Editing a minibinder against a Pseudoalteromonas AHH domain-containing protein

The target is an AHH domain-containing protein from Pseudoalteromonas.

Target sequence: MRSVKFGLMAYSRYAASAEKATLEQLLEEKHRPQRMTRYMSATGAGKKPPNTATHAIVSGTHELAKAARKILAKFKIRIDDPANGVYLPKNGNYIPHPAMPDASNHAKIHTELYYLNITNQLALANTRSECALILQAIATSLQNGVYGY

Starting binder sequence: SDIEEAVNFFNKLKGKYEKIRKHPSPKRKYSKEDLAEDIDVLISFAKKTIKKAETGADKSITKKELKTLKTIKSELKIIKKKLKKIPN

This is the structural model for those sequences.
């Protein structure tokens, strides 16, 4: 059990450290779903619902997400920042999910079209704030089942 | 209080360190890297609070509490060094 104060401090330190990281360090950082969940739990996304996965909007590993990872790094957004996270039902066994009844199936979204859409949308950002807003819009669309993949 | 929360957090981190030391595993839900990060958070809190006490910016911090924070900071630095030596 973790206090809200120290959870928020952990997130703040994680997010702030991006400013001191090199682009290489940001691009090489491994995605760790448990770390992302920790930061999401301490911030606006709240506690992870049962039977969901913590989805990285920009994949930490997929080859087709490489350009999108470069965009995150350019704007100093670390891979496990909650801005890059969204909870989705783990698979079809949990759809419709009681906490997110319209949400997309995490097991089905990892398509070539998905990665292209992510890259094209993020490429429209000119500032870190715009990048974060695009990520938020993608997260909302995924949870509402209207994101193209 | 914040200092009581810090003591509770410190005790939890010690327990987490012992679990990692006894059962090092890259698949552990609470990883070596997670522990290092939480250690840094608590060290940062301790440093800031010690500074407030020593400069007089927060007069509510007792001498006993100040000593406790300094002990926590010192022990966490030792744990962090030991943690780096644990194989993945």
């Amino acid at each position: 059990m973790r206090s809200v104060k120290f959870g928020l401090m952990a997130y703040s330190r994680y997010a702030a450290s991006a400013e001191k990281a090199t682009l290489e360090q940001l691009l090489e950082e491994k995605h760790r779903p448990q770390r992302m969940t920790r930061y999401m739990s301490a911030t606006g996304a709240g506690k992870k619902p049962p039977n969901t996965a913590t989805h990285a909007i920009v994949s930490g590993t997929h080859e087709l997400a490489k350009a999108a990872r470069k965009i995150l790094a350019k704007f100093k957004i670390r891979i496990d920042d909650p801005a890059n996270g969204v909870y989705l039902p783990k698979n079809g066994n949990y759809i419709p999910h009681p906490a997110m009844p319209d949400a997309s199936n995490h097991a089905k979204i990892h398509t070539e079209l998905y990665y292209l859409n992510i890259t094209n949308q993020l490429a429209l950002a000119n500032t870190r704030s715009e990048c974060a807003l695009i990520l938020q819009a993608i997260a909302t669309s995924l949870q509402n089942g209207v994101y193209g993949y | 209080s914040d200092i009581e929360e810090a003591v509770n957090f410190f005790n939890k981190l010690k327990g987490k360190y012992e679990k990692i030391r006894k059962h090092p595993s890259p698949k552990r839900k609470y990883s070596k890297e997670d522990l290092a990060e939480d250690i840094d958070v608590l060290i940062s809190f301790a440093k800031k609070t010690i500074k407030k006490a020593e400069t007089g910016a927060d007069k509510s911090i007792t001498k006993k509490e100040l000593k406790t924070l300094k002990t926590i900071k010192s022990e966490l630095k030792i744990i962090k060094k030991k943690l780096k030596k644990i194989p993945n």

All structures and binding outcomes described here are computed, not measured.

Trial 1 makes D2E and E5F in the binder's first helix. D2 forms a salt bridge with target K5, while E5 only grazes target S3, K5 and F6. The pair is predicted to impair binding. F5 lies against target M1 and F6, but E2 trades the salt bridge for a hydrogen bond to target S3, and binder F45 loses touch with K5. The new aromatic contact apparently does not make up for a looser hold on that lysine.

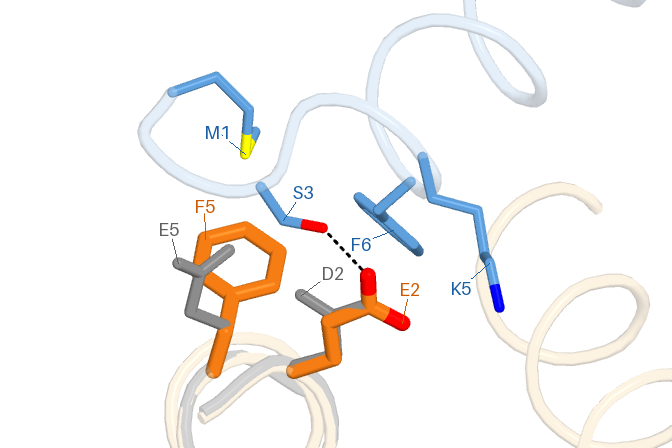
D2E and E5F near target M1, S3, K5 and F6, with old side chains in gray, new ones in orange and target residues in blue. Here and below, any dashes link polar atoms that lie close in one sampled model; the text goes by what most predictions agree on, which may be fewer bonds.

Trial 2 returns to the starting design for E33Q and D38T, both in helix 2. E33 brushes target R32, and D38 pairs with target R38. The variant is far less likely to bind, by the model, which cannot place it reliably. Both edits remove negative charge facing arginines, and the loss of D38's salt bridge is a plausible cause.

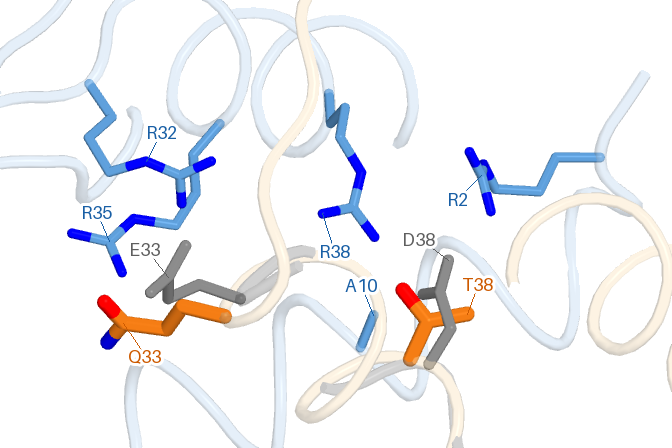
D38T and E33Q overlaid on the earlier pose, near target R2, R32, R35 and R38.

Trial 3 combines D2F with E37R. D2 is the partner of target K5, and E37, in helix 2, hydrogen-bonds to target Y39. The result is a much poorer predicted binder, with no dependable pose. Phenylalanine cannot form a salt bridge, and arginine brings positive charge toward an already positive surface, so either edit could be responsible.

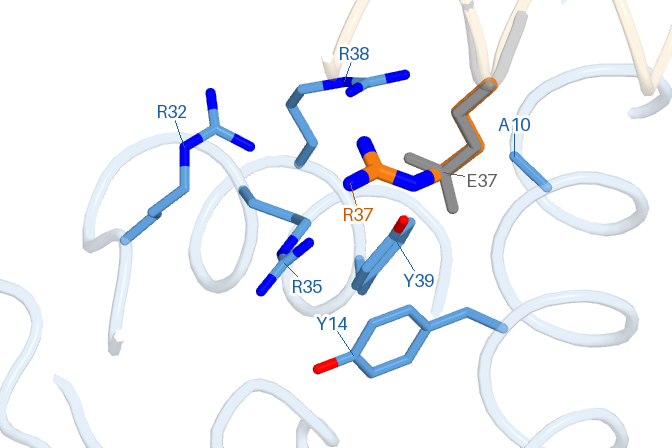
E37R overlaid on the earlier pose, near target R32, R35, R38 and Y39.

Trial 4 lengthens two acids in helix 2 with D34E and D38E. D34 forms a salt bridge with target R32, and D38 with target R38. Predicted binding is essentially unchanged, and the starting design remains the current lead. Both bridges survive and E34 also reaches R38, although binder S31 loses its hydrogen bond to R32. Long, flexible arginines can probably accommodate the extra methylene groups here.

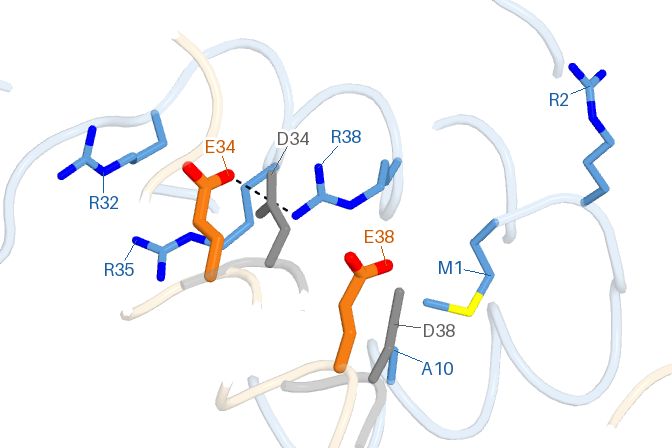
D34E and D38E with target R2, R32, R35 and R38.

Trial 5 introduces A6V in helix 1 and S44N in helix 2. A6 rests against target F6, and S44 has only glancing contact with target R13. This design underperforms in silico, and its placement is too uncertain to read contacts from. Branched valine may crowd F6, and both new residues favor helices less than the ones they replace.

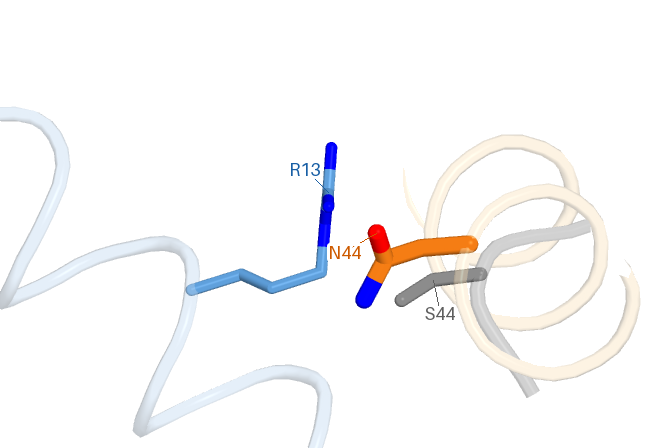
S44N beside target R13.

Trial 6 makes Y30H in helix 2 and K82R in helix 3. Neither original residue has a consistent partner on the target. The edits are predicted to improve binding, and the variant becomes the current lead. H30 leans on target R32 and hydrogen-bonds to it, while binder S31 gives up its own bond to that arginine. R82 stays clear of the target, so the compact, polar histidine is the likelier contributor, though it is not tested alone.

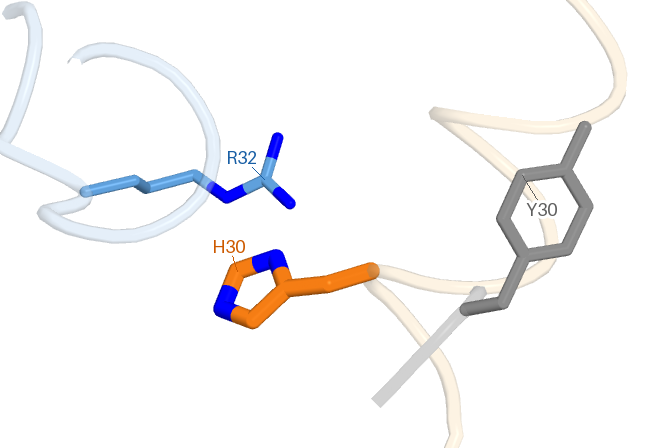
Y30H beside target R32, with the old binder overlaid on the new pose.

Trial 7 brings together K12Y, H30D and D38K. K12, in helix 1, skims target M1 and R2, H30 bonds to target R32, and D38 pairs with target R38. The variant underperforms the current lead by a wide margin in silico. Y12 gains a hydrogen bond to R2 and D30 a salt bridge with R32, but K38 sits close to the positive charges of target R2 and R38. Turning attraction into repulsion probably outweighs those gains.

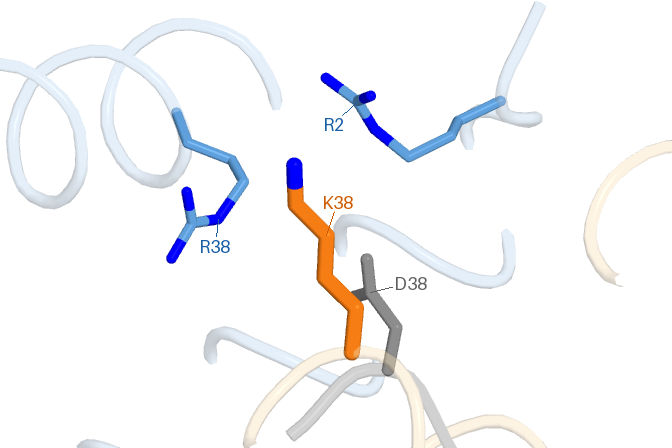
D38K between target R2 and R38.

Trial 8 makes S31A and S44D in helix 2. S31 no longer holds any target residue, and S44 lies just within reach of target M9 and R13. The model rates this design more likely to bind, and it takes over as the current lead. D44 forms a salt bridge with R13, and binder E37 settles against target Y39, while H30 loses its hydrogen bond to R32. The new charge pair is the most evident explanation, although A31, which contacts nothing on the target, might help by stabilizing the helix.

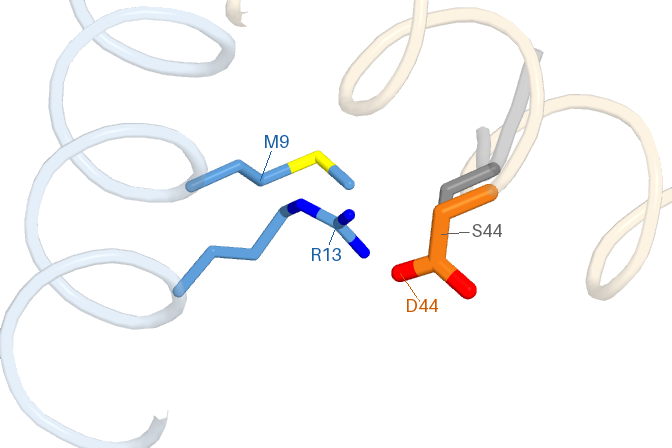
S44D with target M9 and R13.

Trial 9 swaps acid lengths in helix 2 with E37D and D40E. E37 now bridges to target R38 while lying against target Y39 and hydrogen-bonding to it, and D40 only brushes target R13. The swap gives a poorer predicted binder. D37 keeps just a faint contact with Y39 and E40 engages R13 no better, although binder D38 picks up target R2. Overall charge is unchanged, which suggests that position 37 needs glutamate's reach.

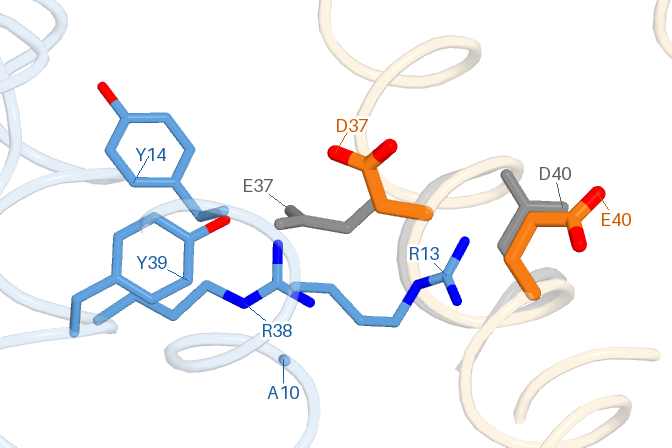
E37D and D40E near target R13, Y14, R38 and Y39.

Trial 10 applies E33V, D34E and E37L along helix 2. In the current lead, E33 pairs with target R32, D34 with target R32 and R38, and E37 with target R38 and Y39. The edits are predicted to impair binding severely, and no trustworthy pose emerges. D34E was part of a neutral result in trial 4, so suspicion falls mainly on valine and leucine, which cannot replace salt bridges to the arginines.

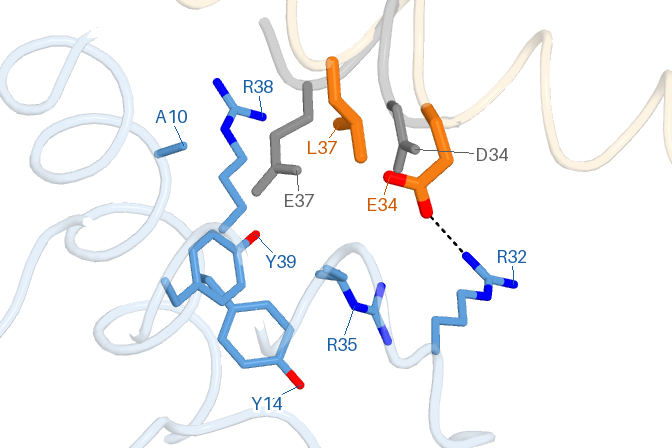
D34E and E37L near target R32, R35, R38 and Y39.

Trial 11 enlarges three binder residues with A6I, V41F and D44E. A6 is in light contact with target F6, V41 in helix 2 nestles among target F6, M9, A10 and R13, and D44 bridges to R13. By the model, the variant is much less likely to bind, and its position on the target is unresolved. The space around V41 may be too tight for a ring, especially with isoleucine also approaching F6, but the effects cannot be separated.

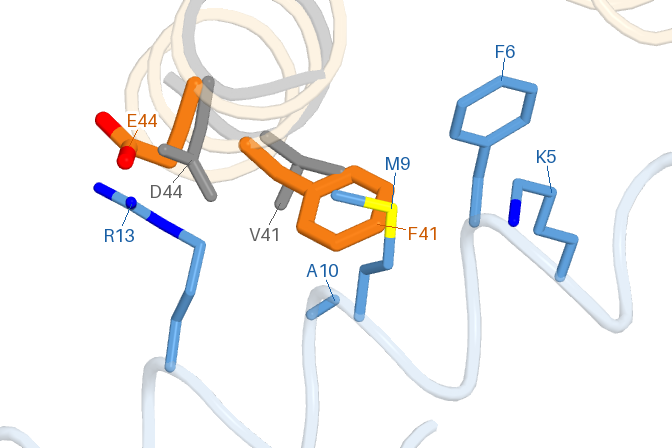
V41F and D44E overlaid on the earlier pose, near target F6, M9, A10 and R13.

Trial 12 pairs D2E with V41D. D2 holds target K5 by a salt bridge, and V41 occupies the largely nonpolar patch around target F6, M9 and A10. This is a far poorer predicted binder. D41 forms a salt bridge with target R13 but loses M9, and E2 again fails to bridge to K5. The pose shifts, breaking the links from binder H30 and E33 to target R32 and from D34 to target R38. Stripping water from a carboxylate in a nonpolar site probably costs more than its new bridge returns.

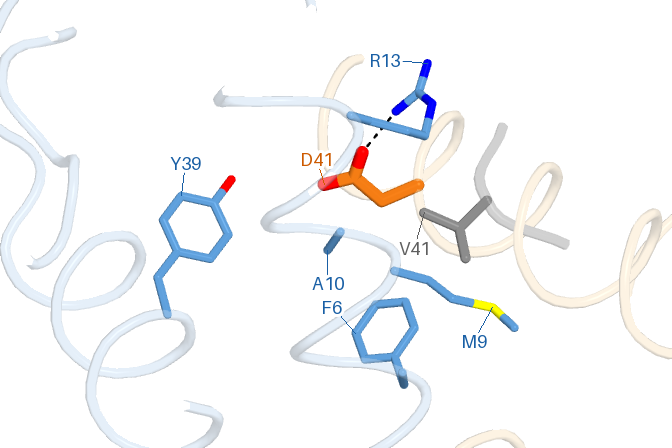
V41D among target F6, M9, A10, R13 and Y39.

Trial 13 replaces two acids with amides, E5Q and D34N. E5 grazes target F6, while D34 bridges to target R32 and R38. In silico, the variant underperforms the current lead. Q5 hydrogen-bonds to target S3, but N34 retains only marginal contact with target Q34 and R38. Asparagine is nearly the same shape as aspartate, so the missing charge is the likely problem.

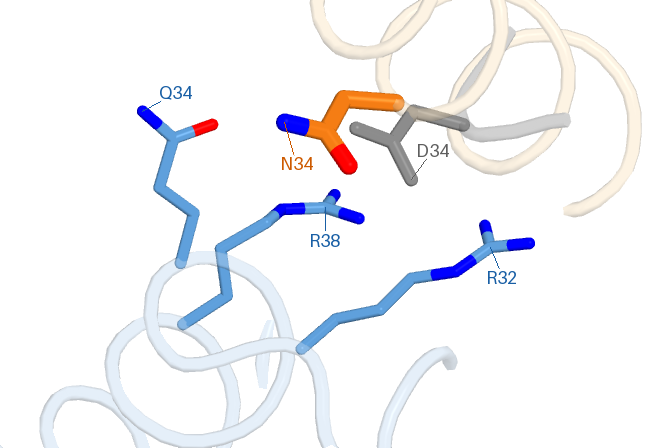
D34N near target R32, Q34 and R38.

Trial 14 makes F9W in helix 1 along with D34E. F9 lies against target F6, and D34 engages target R32 and R38. Together they are predicted to impair binding greatly. W9 still meets F6, but binder V41 loses it, E34 has no lasting contact, and binder E37 leaves target Y39 for bridges with target R32 and R35. Since E34 kept its bridge in trial 4, the bulky tryptophan may be pushing helix 2 out of position, though the surrounding design also differs.

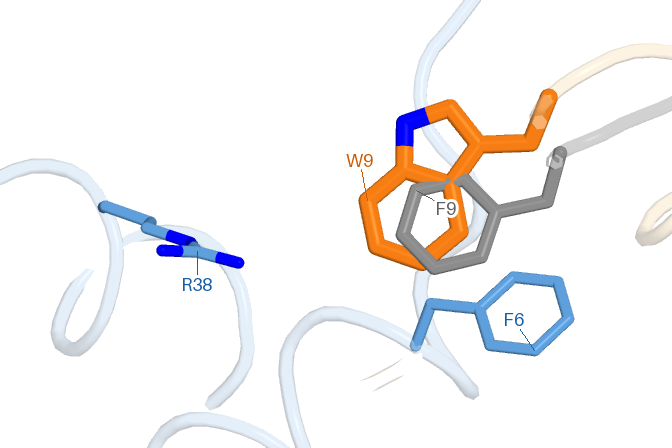
F9W with target F6 and R38.

Trial 15 introduces E5L and E33N. E5 sits at the fringe of target F6, and E33 forms a salt bridge with target R32. The model finds the variant less likely to bind. L5 merely skims target S3 and F6, N33 has no regular partner, and binder E37 lies less closely against target Y39. A salt bridge seems to have been surrendered for almost no hydrophobic contact.

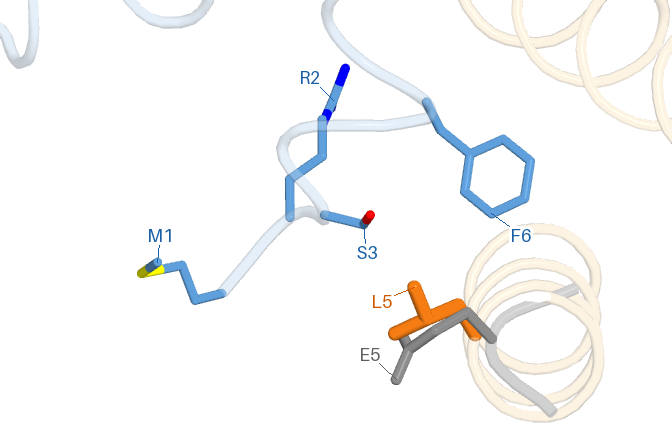
E5L near target M1, R2, S3 and F6.

Trial 16 makes K16A in helix 1, H23L in a loop and K47E in helix 2. None of these binder positions is in sustained contact with the target. The variant outperforms the current lead in silico and replaces it. The new side chains also stay off the target, yet target R2 now rests against binder F9 and forms salt bridges with binder E37 and D38. Local contacts at the edited sites cannot explain this. A more negative binder may suit the positive target surface, or the edits may subtly adjust the fold.

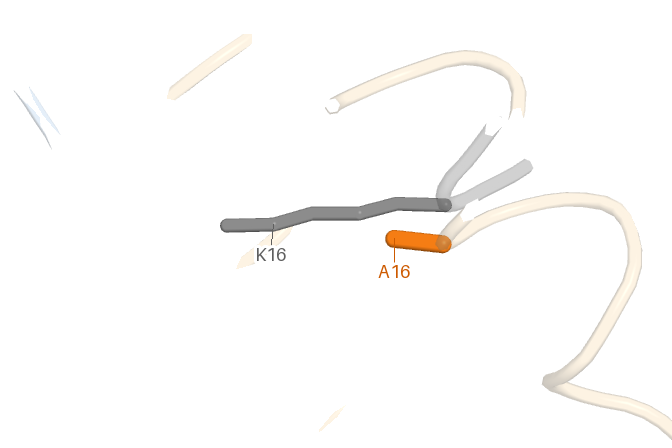
K16A, with no target residue near enough to be drawn.

Trial 17 combines E5Q, A6V and D38E. In the current lead, E5 hydrogen-bonds to target S3, A6 rests on target F6, and D38 bridges to target R2 and R38. The combination is a poorer predicted binder and is set aside. Q5 keeps the bond to S3, but V6 hardly meets F6 and E38 holds only R2. Binder D2 also loosens against target K5, and binder E37 loses R2. Valine may fit badly, as suspected in trial 5, while the lost charge at position 5 and the longer acid at 38 could also contribute.

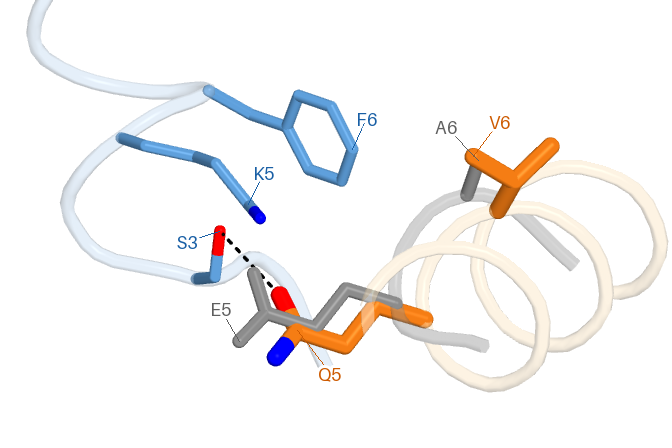
E5Q and A6V near target S3, K5 and F6.

The best design overall comes from trial 16 and carries K16A, H23L, Y30H, S31A, S44D, K47E and K82R. It is a far better predicted binder than the starting design, and its interface is modelled with confidence.

Final binder sequence: SDIEEAVNFFNKLKGAYEKIRKLPSPKRKHAKEDLAEDIDVLIDFAEKTIKKAETGADKSITKKELKTLKTIKSELKIIKKRLKKIPN

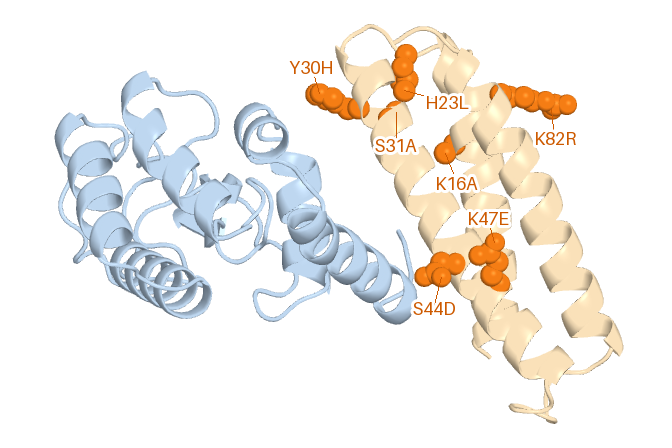
The final complex, with the target in pale blue, the binder in pale orange and side chains that differ from the start as orange spheres.

The predictions favor a snug nonpolar core flanked by acids. Binder A6, F9, V41, L42 and F45 gather around target F6, with V41 and F45 extending to target M9. Position 6 appears to suit a small side chain, position 9 phenylalanine, and position 41 a modest hydrophobic one. Every variant with added bulk at 6, 9 or 41, or a charge at 41, fares worse, although always alongside other edits.

Around that core, the predictions favor carboxylates facing the target's positive residues: binder D2 for K5, E33 and D34 for R32, D34, E37 and D38 for R38, E37 and D38 for R2, and D44 for R13. Binder H30 adds contact with target R32, and E5 bonds to target S3. Length matters as well as charge, with aspartate preferred at 2 and glutamate at 37, where it also reaches target Y39. Glutamate at 34 and 38 is tolerated only in the starting design's setting. Fewer lysines away from the interface may help too. The changes to avoid are neutralizing the bridging acids, placing positive charge opposite the arginines, and crowding the core.